# Side chains at the interface of a minibinder and an NAD-P-binding protein

The starting design is an 80-residue minibinder that lays its first helix across loops and helices of its target, an NAD-P-binding protein from Agaricomycetes. All structures and binding effects here come from calculation, not experiment.

Target sequence: MAPPVEDLPVAVRHDVYPFIDPKEDYTRQTYKGKVVFVTGASRGIGEEIAVTYARAGALVVLAARKQQTLDDVTATIRRHAADAQVLTVPTDVTQPKQVQAAVKAAIDAFGRLDVCIANAGTASHWDRPFAERDAEEWWNVMEVNFRGVYNVAHFATPYLAKTKGYMVAVSSTAAQSRIIYSSSYSVSKHATGRFLEFVQLEYPDVKVFSVHPGTIKTEMVMEHNPEWEEYLVDTTQLPACTILYLTSGKVDWLSGKFVSANWDLQEVIDKYKGSIIESGALVNRFHLPKL

Starting design: GKNFTPKEKKNRRLVKFQMLNVRLDMFFSRREGGGDPANVMELVRRIRKKAKKLKAKSEADDPELVALLDEMFRRLGEFD

Backbone model:
């Protein structure tokens, strides 16, 4: 049985392109006074997201497990934005009390919260049926990828509502696809999309996005699935700049939906905005037979 | 990096096939919806190359996957 096509027929992007180019954001400091909270901020996509928001003028809160790696990212941010205001909070996203403390620290330091990027994630090796896997190993992927998003949303959403802010979760096309042996990762990303719909439903002033970042060479991917290297051609700047654009206020009509960084966003808007809104597309649905 | 057992390596080849197959299904969808012909040709070439490599690795120990890859080559031939 062929799977349904779950992709928009727009140009495919692998790096920053003019429509999402952050140059004006950097020049005009469009995020000045905005507080941006990033989990998994110490490397890879999360690091680039944090750098991108800081260069655009944001006050950034960096959450990840180890202080030293957060200090390294702070130094990287300062090389690009010498005056950037950065708070580091060592945080294991699977621990509700640590996430609560991180959100409190952000509020204590900066007084508000405008954007939360739930980026922390992990995977397993995709190499066996799920029942042949250690059950705790399988569940740990759910703890990081889904509970970690929930914990951030639980404590951050009330503050985001006050600023009419944004919650972004870094997702995957695995949220839609059914690749064998990937169930902990794929289920965790699928669940995230539905949960963000409920964030928007219950806190309608908060805009939410589930974002596939592209196929990027990160330490996580190379640690777990090194044979994928030939597919990992996308830059970290692609999702970082896509996310910056999504939280700009220019595309709030996409709130509640899945967005791929690989889609040319200008073409999505120009060609599909009307039909997406009218049909309620880009969300997971129970598919019915032709009636 | 993990050293995978022969069984795990076999299982991971099936994952690679499914990833290629998803790309091919997306590709056929874009062909019907109109796409840039230059991008289409490059994608087909990349899928063929990866499928040939995967078939070569699978010939000794996974006849079911070889059969799946032979069907993929048939589908790819629709672009000749």
């Amino acid at each position: 049985m062929a799977p349904p096509v779950e992709d928009l027929p727009v140009a495919v992007r692998h790096d920053v392109y003019p429509f999402i180019d952050p140059k004006e954001d950097y020049t005009r400091q469009t995020y000045k006074g905005k507080v941006v909270f990033v989990t998994g901020a110490s490397r890879g996509i999360g690091e680039e997201i944090a750098v991108t928001y800081a260069r655009a003028g944001a006050l950034v809160v960096l959450a990840a497990r180890k202080q030293q790696t957060l200090d390294d990212v702070t130094a990287t941010i300062r090389r690009h934005a010498a005056d950037a205001q950065v708070l580091t909070v060592p945080t294991d996203v699977t621990q509700p009390k640590q996430v609560q403390a991180a959100v409190k620290a952000a509020i204590d330091a900066f007084g508000r919260l405008d954007v939360c990027i739930a980026n922390a994630g992990t995977a397993s090796h995709w190499d066996r049926p799920f029942a042949e896997r250690d059950a705790e190993e399988w569940w740990n992927v759910m703890e990081v990828n889904f509970r970690g998003v929930y914990n951030v949303a639980h404590f951050a959403t009330p503050y985001l509502a006050k600023t009419k802010g944004y919650m972004v979760a870094v997702s995957s096309t695995a949220a839609q696809s059914r690749i064998i042996y990937s169930s902990s990762y794929s289920v965790s990303k699928h669940a995230t999309g539905r949960f963000l719909e409920f964030v928007q439903l219950e806190y309608p002033d908060v805009k939410v996005f589930s974002v596939h970042p592209g196929t990027i060479k990160t330490e996580m991917v190379m640690e777990h699935n090194p044979e994928w290297e030939e597919y990992l051609v996308d830059t970290t700047q692609l999702p970082a700049c896509t996310i910056l654009y999504l939280t700009s206020g220019k595309v709030d009509w996409l709130s509640g939906k899945f967005v791929s960084a690989n889609w040319d966003l200008q073409e999505v808007i120009d060609k599909y905005k009307g039909s997406i809104i009218e049909s309620g597309a880009l969300v997971n649905r129970f598919h019915l037979p032709k009636l | 990096g993990k050293n995978f057992t022969p069984k795990e390596k076999k299982n991971r080849r099936l994952v690679k096939f499914q990833m290629l197959n998803v790309r091919l299904d997306m590709f056929f969808s874009r062909r019907e919806g109109g796409g840039d012909p230059a991008n289409v040709m490059e994608l087909v070439r990349r899928i063929r190359k990866k499928a040939k490599k995967l078939k070569a690795k699978s010939e000794a120990d996974d006849p079911e996957l070889v059969a799946l890859l032979d069907e993929m080559f048939r589908r790819l031939g629709e672009f000749d």

Midway along that helix, binder Leu14, Val15 and Gln18 meet the target loop around Ile180. The helix begins near target Asp127, passes Trp228 and Tyr231, and ends beside the target's N-terminal segment. Each design below is built on and compared with the best so far, called the reference.

## p.Lys7Gly/p.Asn11Glu

Binder Lys7 forms a salt bridge with target Glu132, while binder Asn11 hydrogen-bonds to target Tyr181 and the Asp127 backbone. What happens with glycine and glutamate in their places?

Predicted affinity is far lower, and both mutations are dropped. The model finds no reliable placement for the binder. Glycine may loosen the helix, and target Asp127 may repel glutamate, but neither effect is isolated.

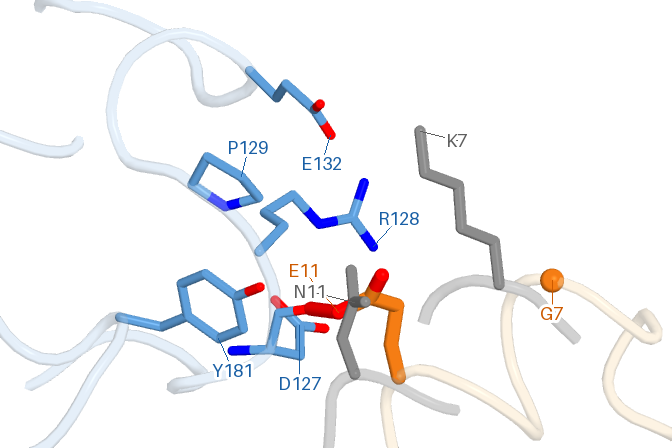
Binder p.Lys7Gly/p.Asn11Glu, with old side chains gray, new ones orange, and target residues including Asp127, Glu132 and Tyr181 blue. Each close-up shows one of several predicted models, with close polar atoms joined by dashes; only those that persist from model to model count as bonds in the text.

## p.Lys50Ile

On the binder's second helix, Lys50 rests against target Glu230 and Tyr231. How does isoleucine fare there?

The calculation favors it, and it joins the reference. Ile50 keeps those neighbors, while binder Lys16 gains contacts with target Glu227, Glu230 and Tyr231. A nonpolar side chain probably suits the aromatic ring, and may leave Glu230 freer to pair with Lys16.

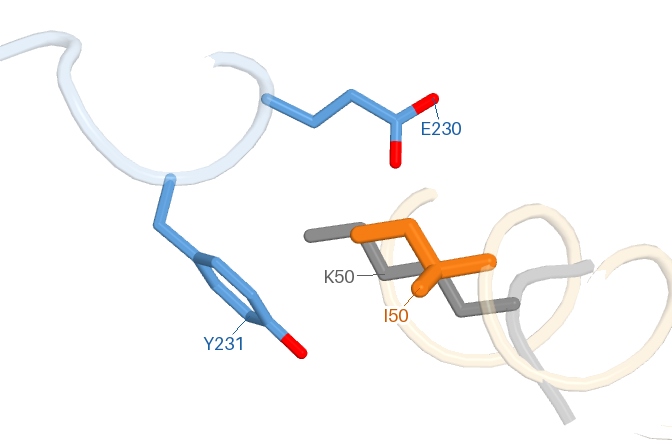
Binder p.Lys50Ile beside target Glu230 and Tyr231.

## p.Lys7Met

Binder Lys7 pairs its charge with target Glu132. Does an uncharged methionine make a difference?

Predicted affinity is about the same, so the reference stands. Met7 finds no lasting partner, suggesting that the salt bridge contributes little.

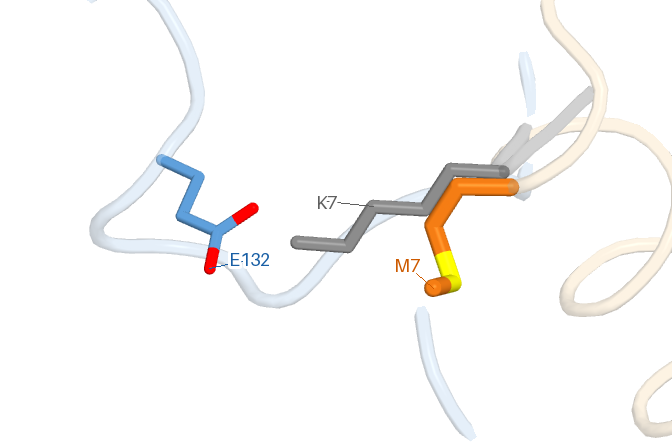
Binder p.Lys7Met with target Glu132.

## p.Lys16Leu

In the first helix, binder Lys16 hydrogen-bonds to the target's Glu227 backbone, pairs with Glu230 and touches Tyr231. What follows from exchanging it for leucine?

The design is far more likely to bind, by the model, and becomes the reference. Leu16 lies against target Glu227 and Trp228, and binder Leu20 shifts from target Tyr231 to Trp228. Covering the tryptophan with nonpolar side chains plausibly outweighs the lost polar bonds.

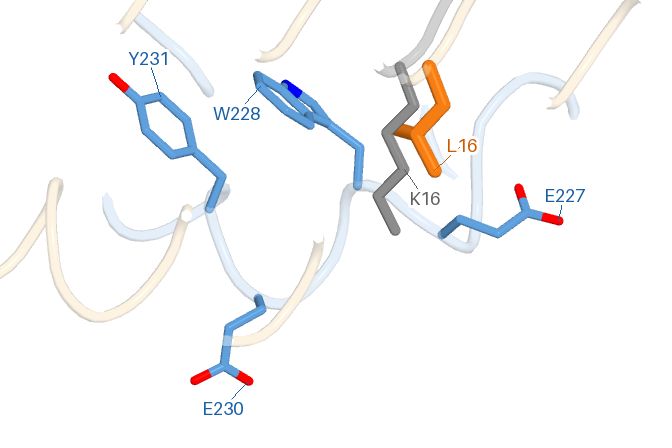
Binder p.Lys16Leu among target Glu227, Trp228, Glu230 and Tyr231.

## p.Phe4Tyr/p.Met19Ile

Phe4, in the binder's opening loop, touches target His125, and binder Met19 reaches target Ile179, Asn225 and Trp228. How do tyrosine and isoleucine compare?

Together they are predicted to impair binding greatly, and neither is kept. Tyr4 adds a hydrogen bond to His125, Ile19 loses Asn225, and binder Leu20 leaves Trp228. Isoleucine's branch near the backbone may disturb the packing, though the tyrosine could also be responsible.

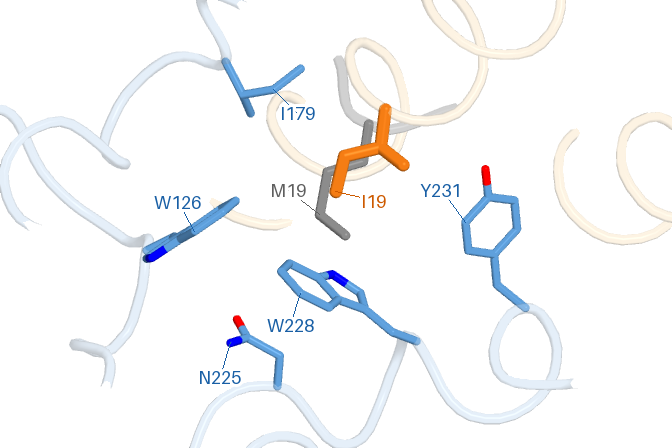
Binder p.Met19Ile near target Ile179, Asn225 and Trp228.

## p.Asn39Ser

Asn39, on the binder's second helix, sits against target Ala11. What does the shorter serine do?

The calculation has no clear preference, and Asn39 stays. Ser39 hydrogen-bonds to the target's Val12 backbone, a gain perhaps offset by packing lost along the first helix.

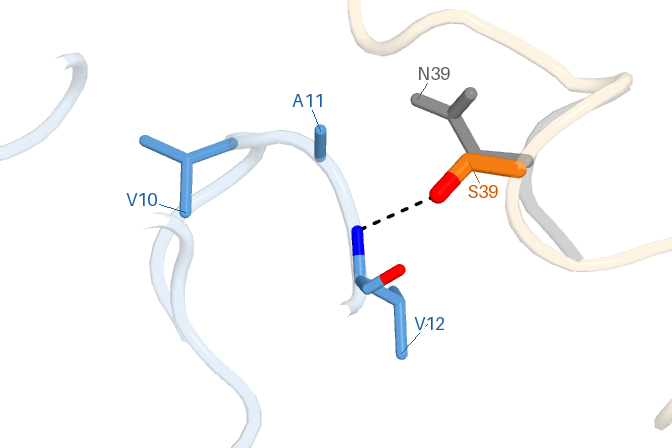
Binder p.Asn39Ser beside target Val10, Ala11 and Val12.

## p.Lys7Gln

What if glutamine, polar but neutral, replaces binder Lys7 opposite target Glu132?

Computed binding hardly moves, and the reference is retained. Gln7 holds no regular contact with the target, which again suggests a dispensable salt bridge.

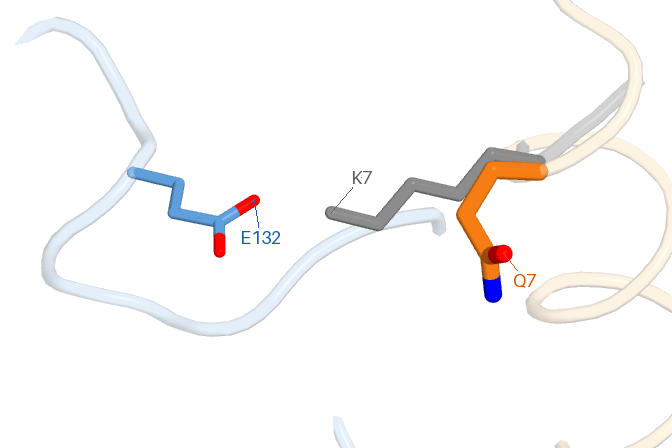
Binder p.Lys7Gln with target Glu132.

## p.Asn11His

Binder Asn11 hydrogen-bonds to the target's Asp127 backbone and Tyr181. How does a histidine ring fit?

It is about as likely to bind, by the model, and is not adopted. His11 keeps the backbone bond and touches Tyr181 without hydrogen-bonding to it, which appears to be enough.

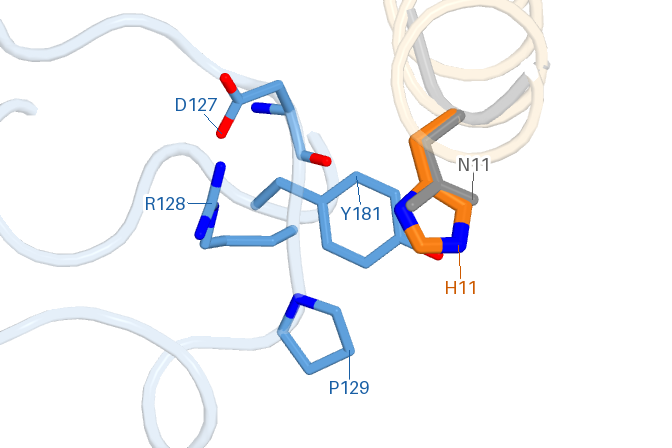
Binder p.Asn11His near target Asp127 and Tyr181.

## p.Gly33His/p.Gly35Val

Binder Gly33, ending the first helix, and Gly35, in the following loop, only graze target Pro9. What comes of giving them side chains?

The pair is computed to be favorable and is carried forward. His33 meets target Pro9, Val35 meets target Val10, and binder Asn39 gains a hydrogen bond to the target's Val12 backbone. Fuller coverage of this nonpolar stretch is the likely benefit, though neither mutation can be credited alone.

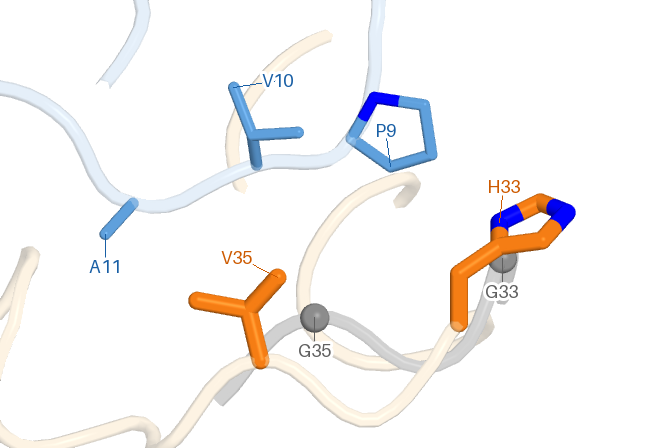
Binder p.Gly33His/p.Gly35Val along target Pro9, Val10 and Ala11.

## p.Met26Ser

Binder Met26 leans on target Asp7 from the first helix. Does a small polar residue change matters?

Predicted affinity stays level, so methionine remains. Ser26 keeps the contact and adds a hydrogen bond to Asp7, which may merely replace one with water.

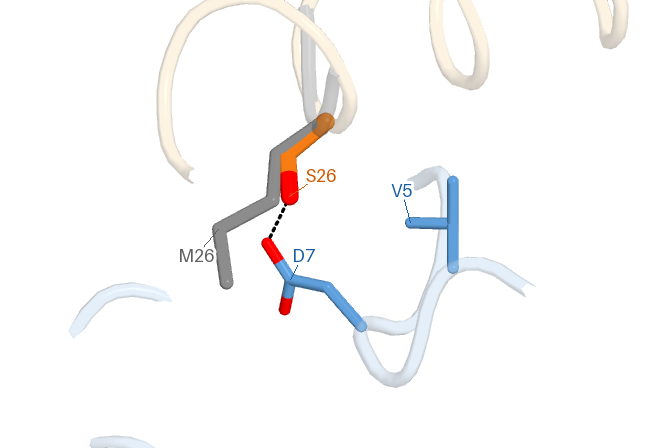
Binder p.Met26Ser beside target Val5 and Asp7.

## p.Asn11Arg/p.Met26Phe

Binder Asn11 contacts target Asp127 and Tyr181, and binder Met26 contacts target Asp7. How do larger residues at both sites fare?

The pair is computed to be neutral and is set aside. Arg11 loses asparagine's hydrogen bonds but takes over the salt bridge to target Glu132 from binder Lys7, while Phe26 extends to target Val5. Gains and losses may cancel.

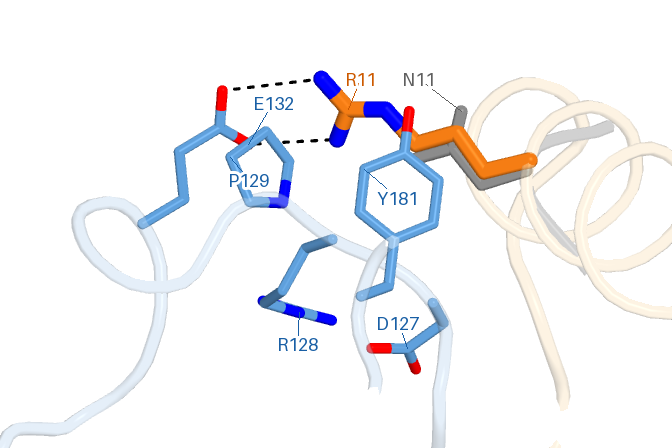
Binder p.Asn11Arg near target Asp127, Glu132 and Tyr181.

## p.Leu43Thr

Leu43, in the binder's second helix, lies against target His14 and Tyr231. What does threonine's hydroxyl group do here?

Modelled binding is much the same, leaving the reference in place. Thr43 hydrogen-bonds to His14 and still touches Tyr231, possibly compensating for binder Arg46 losing its bonds to target Glu230.

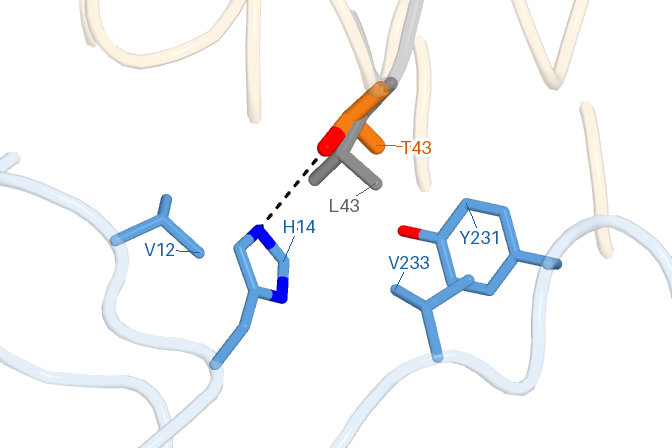
Binder p.Leu43Thr with target His14 and Tyr231.

## p.Met19Leu

Binder Met19 nestles among target Ile179, Asn225 and Trp228. How does leucine compare?

The calculation rates them about equally, and Met19 is retained. Leu19 keeps Ile179 and Trp228 but loses Asn225, as isoleucine did. That loss alone therefore seems unlikely to explain the p.Phe4Tyr/p.Met19Ile result.

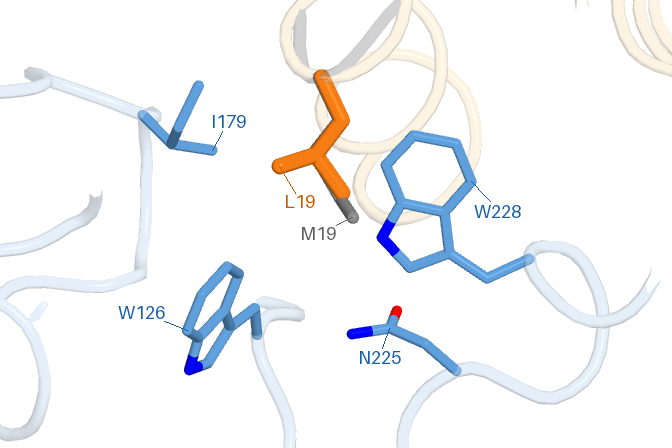
Binder p.Met19Leu among target Trp126, Ile179, Asn225 and Trp228.

## p.Phe27Ala/p.Lys49Arg

Binder Phe27 touches target Tyr231, and binder Lys49 forms a salt bridge with target Glu230. What if the ring goes and arginine supplies the charge?

There is little change in predicted affinity, and neither mutation is kept. Ala27 falls out of contact and Arg49 only brushes Glu230. Binder Arg12 gains bonds to target Asp127 and Asn225, perhaps making up the difference.

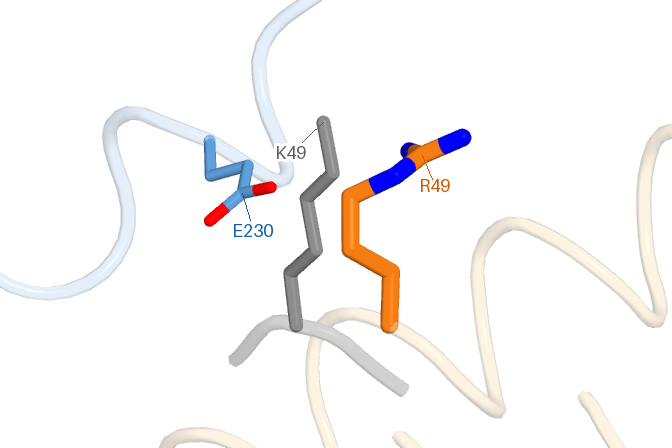
Binder p.Lys49Arg beside target Glu230.

## p.Phe27Ala

What happens when the only change is to trim binder Phe27, next to target Tyr231, to alanine?

By the model, binding is about as likely, and the reference holds. Ala27 again makes no persistent contact, and binder Arg12 gains the same bonds. The ring appears nonessential.

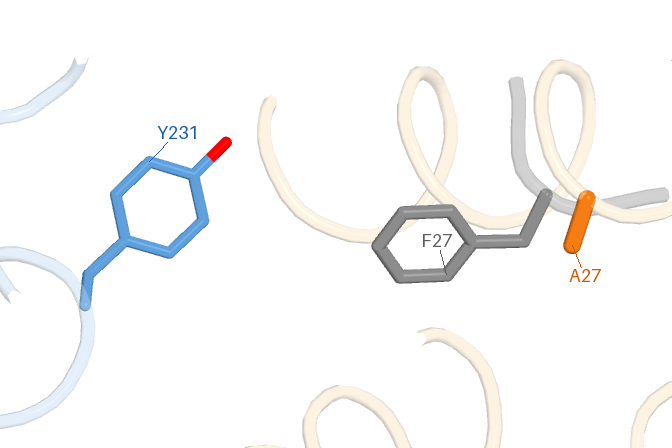
Binder p.Phe27Ala with target Tyr231.

## p.Met26Ser/p.Leu43Thr

Binder Met26 touches target Asp7, and binder Leu43 touches target His14 and Tyr231. How do their polar replacements behave together?

The combination is neither favored nor disfavored by the calculation, and is left out. Hydrogen bonds form to Asp7 and His14, while binder Arg46 loses its bonds to target Glu230, apparently an even trade.

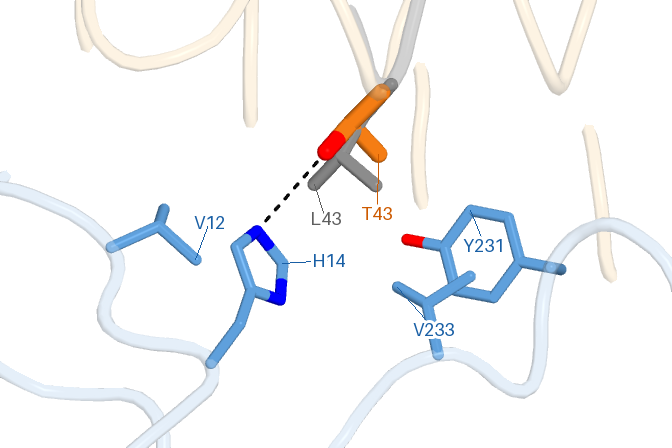
Binder p.Leu43Thr near target Val12, His14, Tyr231 and Val233.

## p.Gly1Asn

At the binder's tip, Gly1 scarcely reaches target Glu223. Does asparagine alter the picture?

Predicted affinity is essentially unchanged, and glycine stays. Asn1 settles on no target residue, and binder Lys2 loses its salt bridge with target Asp127, suggesting that the tip matters little.

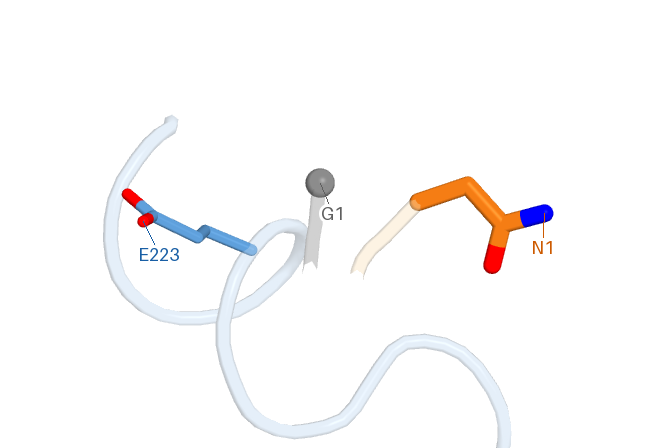
Binder p.Gly1Asn with target Glu223.

## The design with p.Lys16Leu/p.Gly33His/p.Gly35Val/p.Lys50Ile

The best design of the series carries these four mutations, and its predicted affinity is far higher than the starting design's.

Final sequence: GKNFTPKEKKNRRLVLFQMLNVRLDMFFSRREHGVDPANVMELVRRIRKIAKKLKAKSEADDPELVALLDEMFRRLGEFD

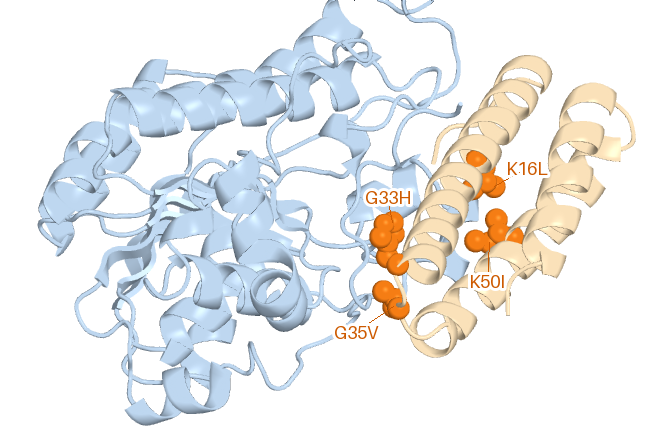
The whole final complex, with the target pale blue, the binder pale orange and side chains that differ from the start as orange spheres.

The predictions favor a nonpolar center, with binder Leu16, Met19, Leu20 and Ile50 around target Trp228, and binder Leu14 and Val15 against target Ile180. Leucine at 16 and isoleucine at 50 are each preferred to lysine, despite nearby target glutamates, and position 19 accepts methionine or leucine. Binder His33 and Val35, as a pair, are favored over glycines beside target Pro9 and Val10.

The edges are more tolerant in the model. Binder position 11 accepts asparagine, histidine or, alongside Phe26, arginine, and new hydrogen bonds from positions 26, 39 and 43 bring no clear gain by themselves. The combinations to avoid, by these predictions, are binder Gly7 with Glu11, which brings negative charge near target Asp127, and binder Tyr4 with Ile19.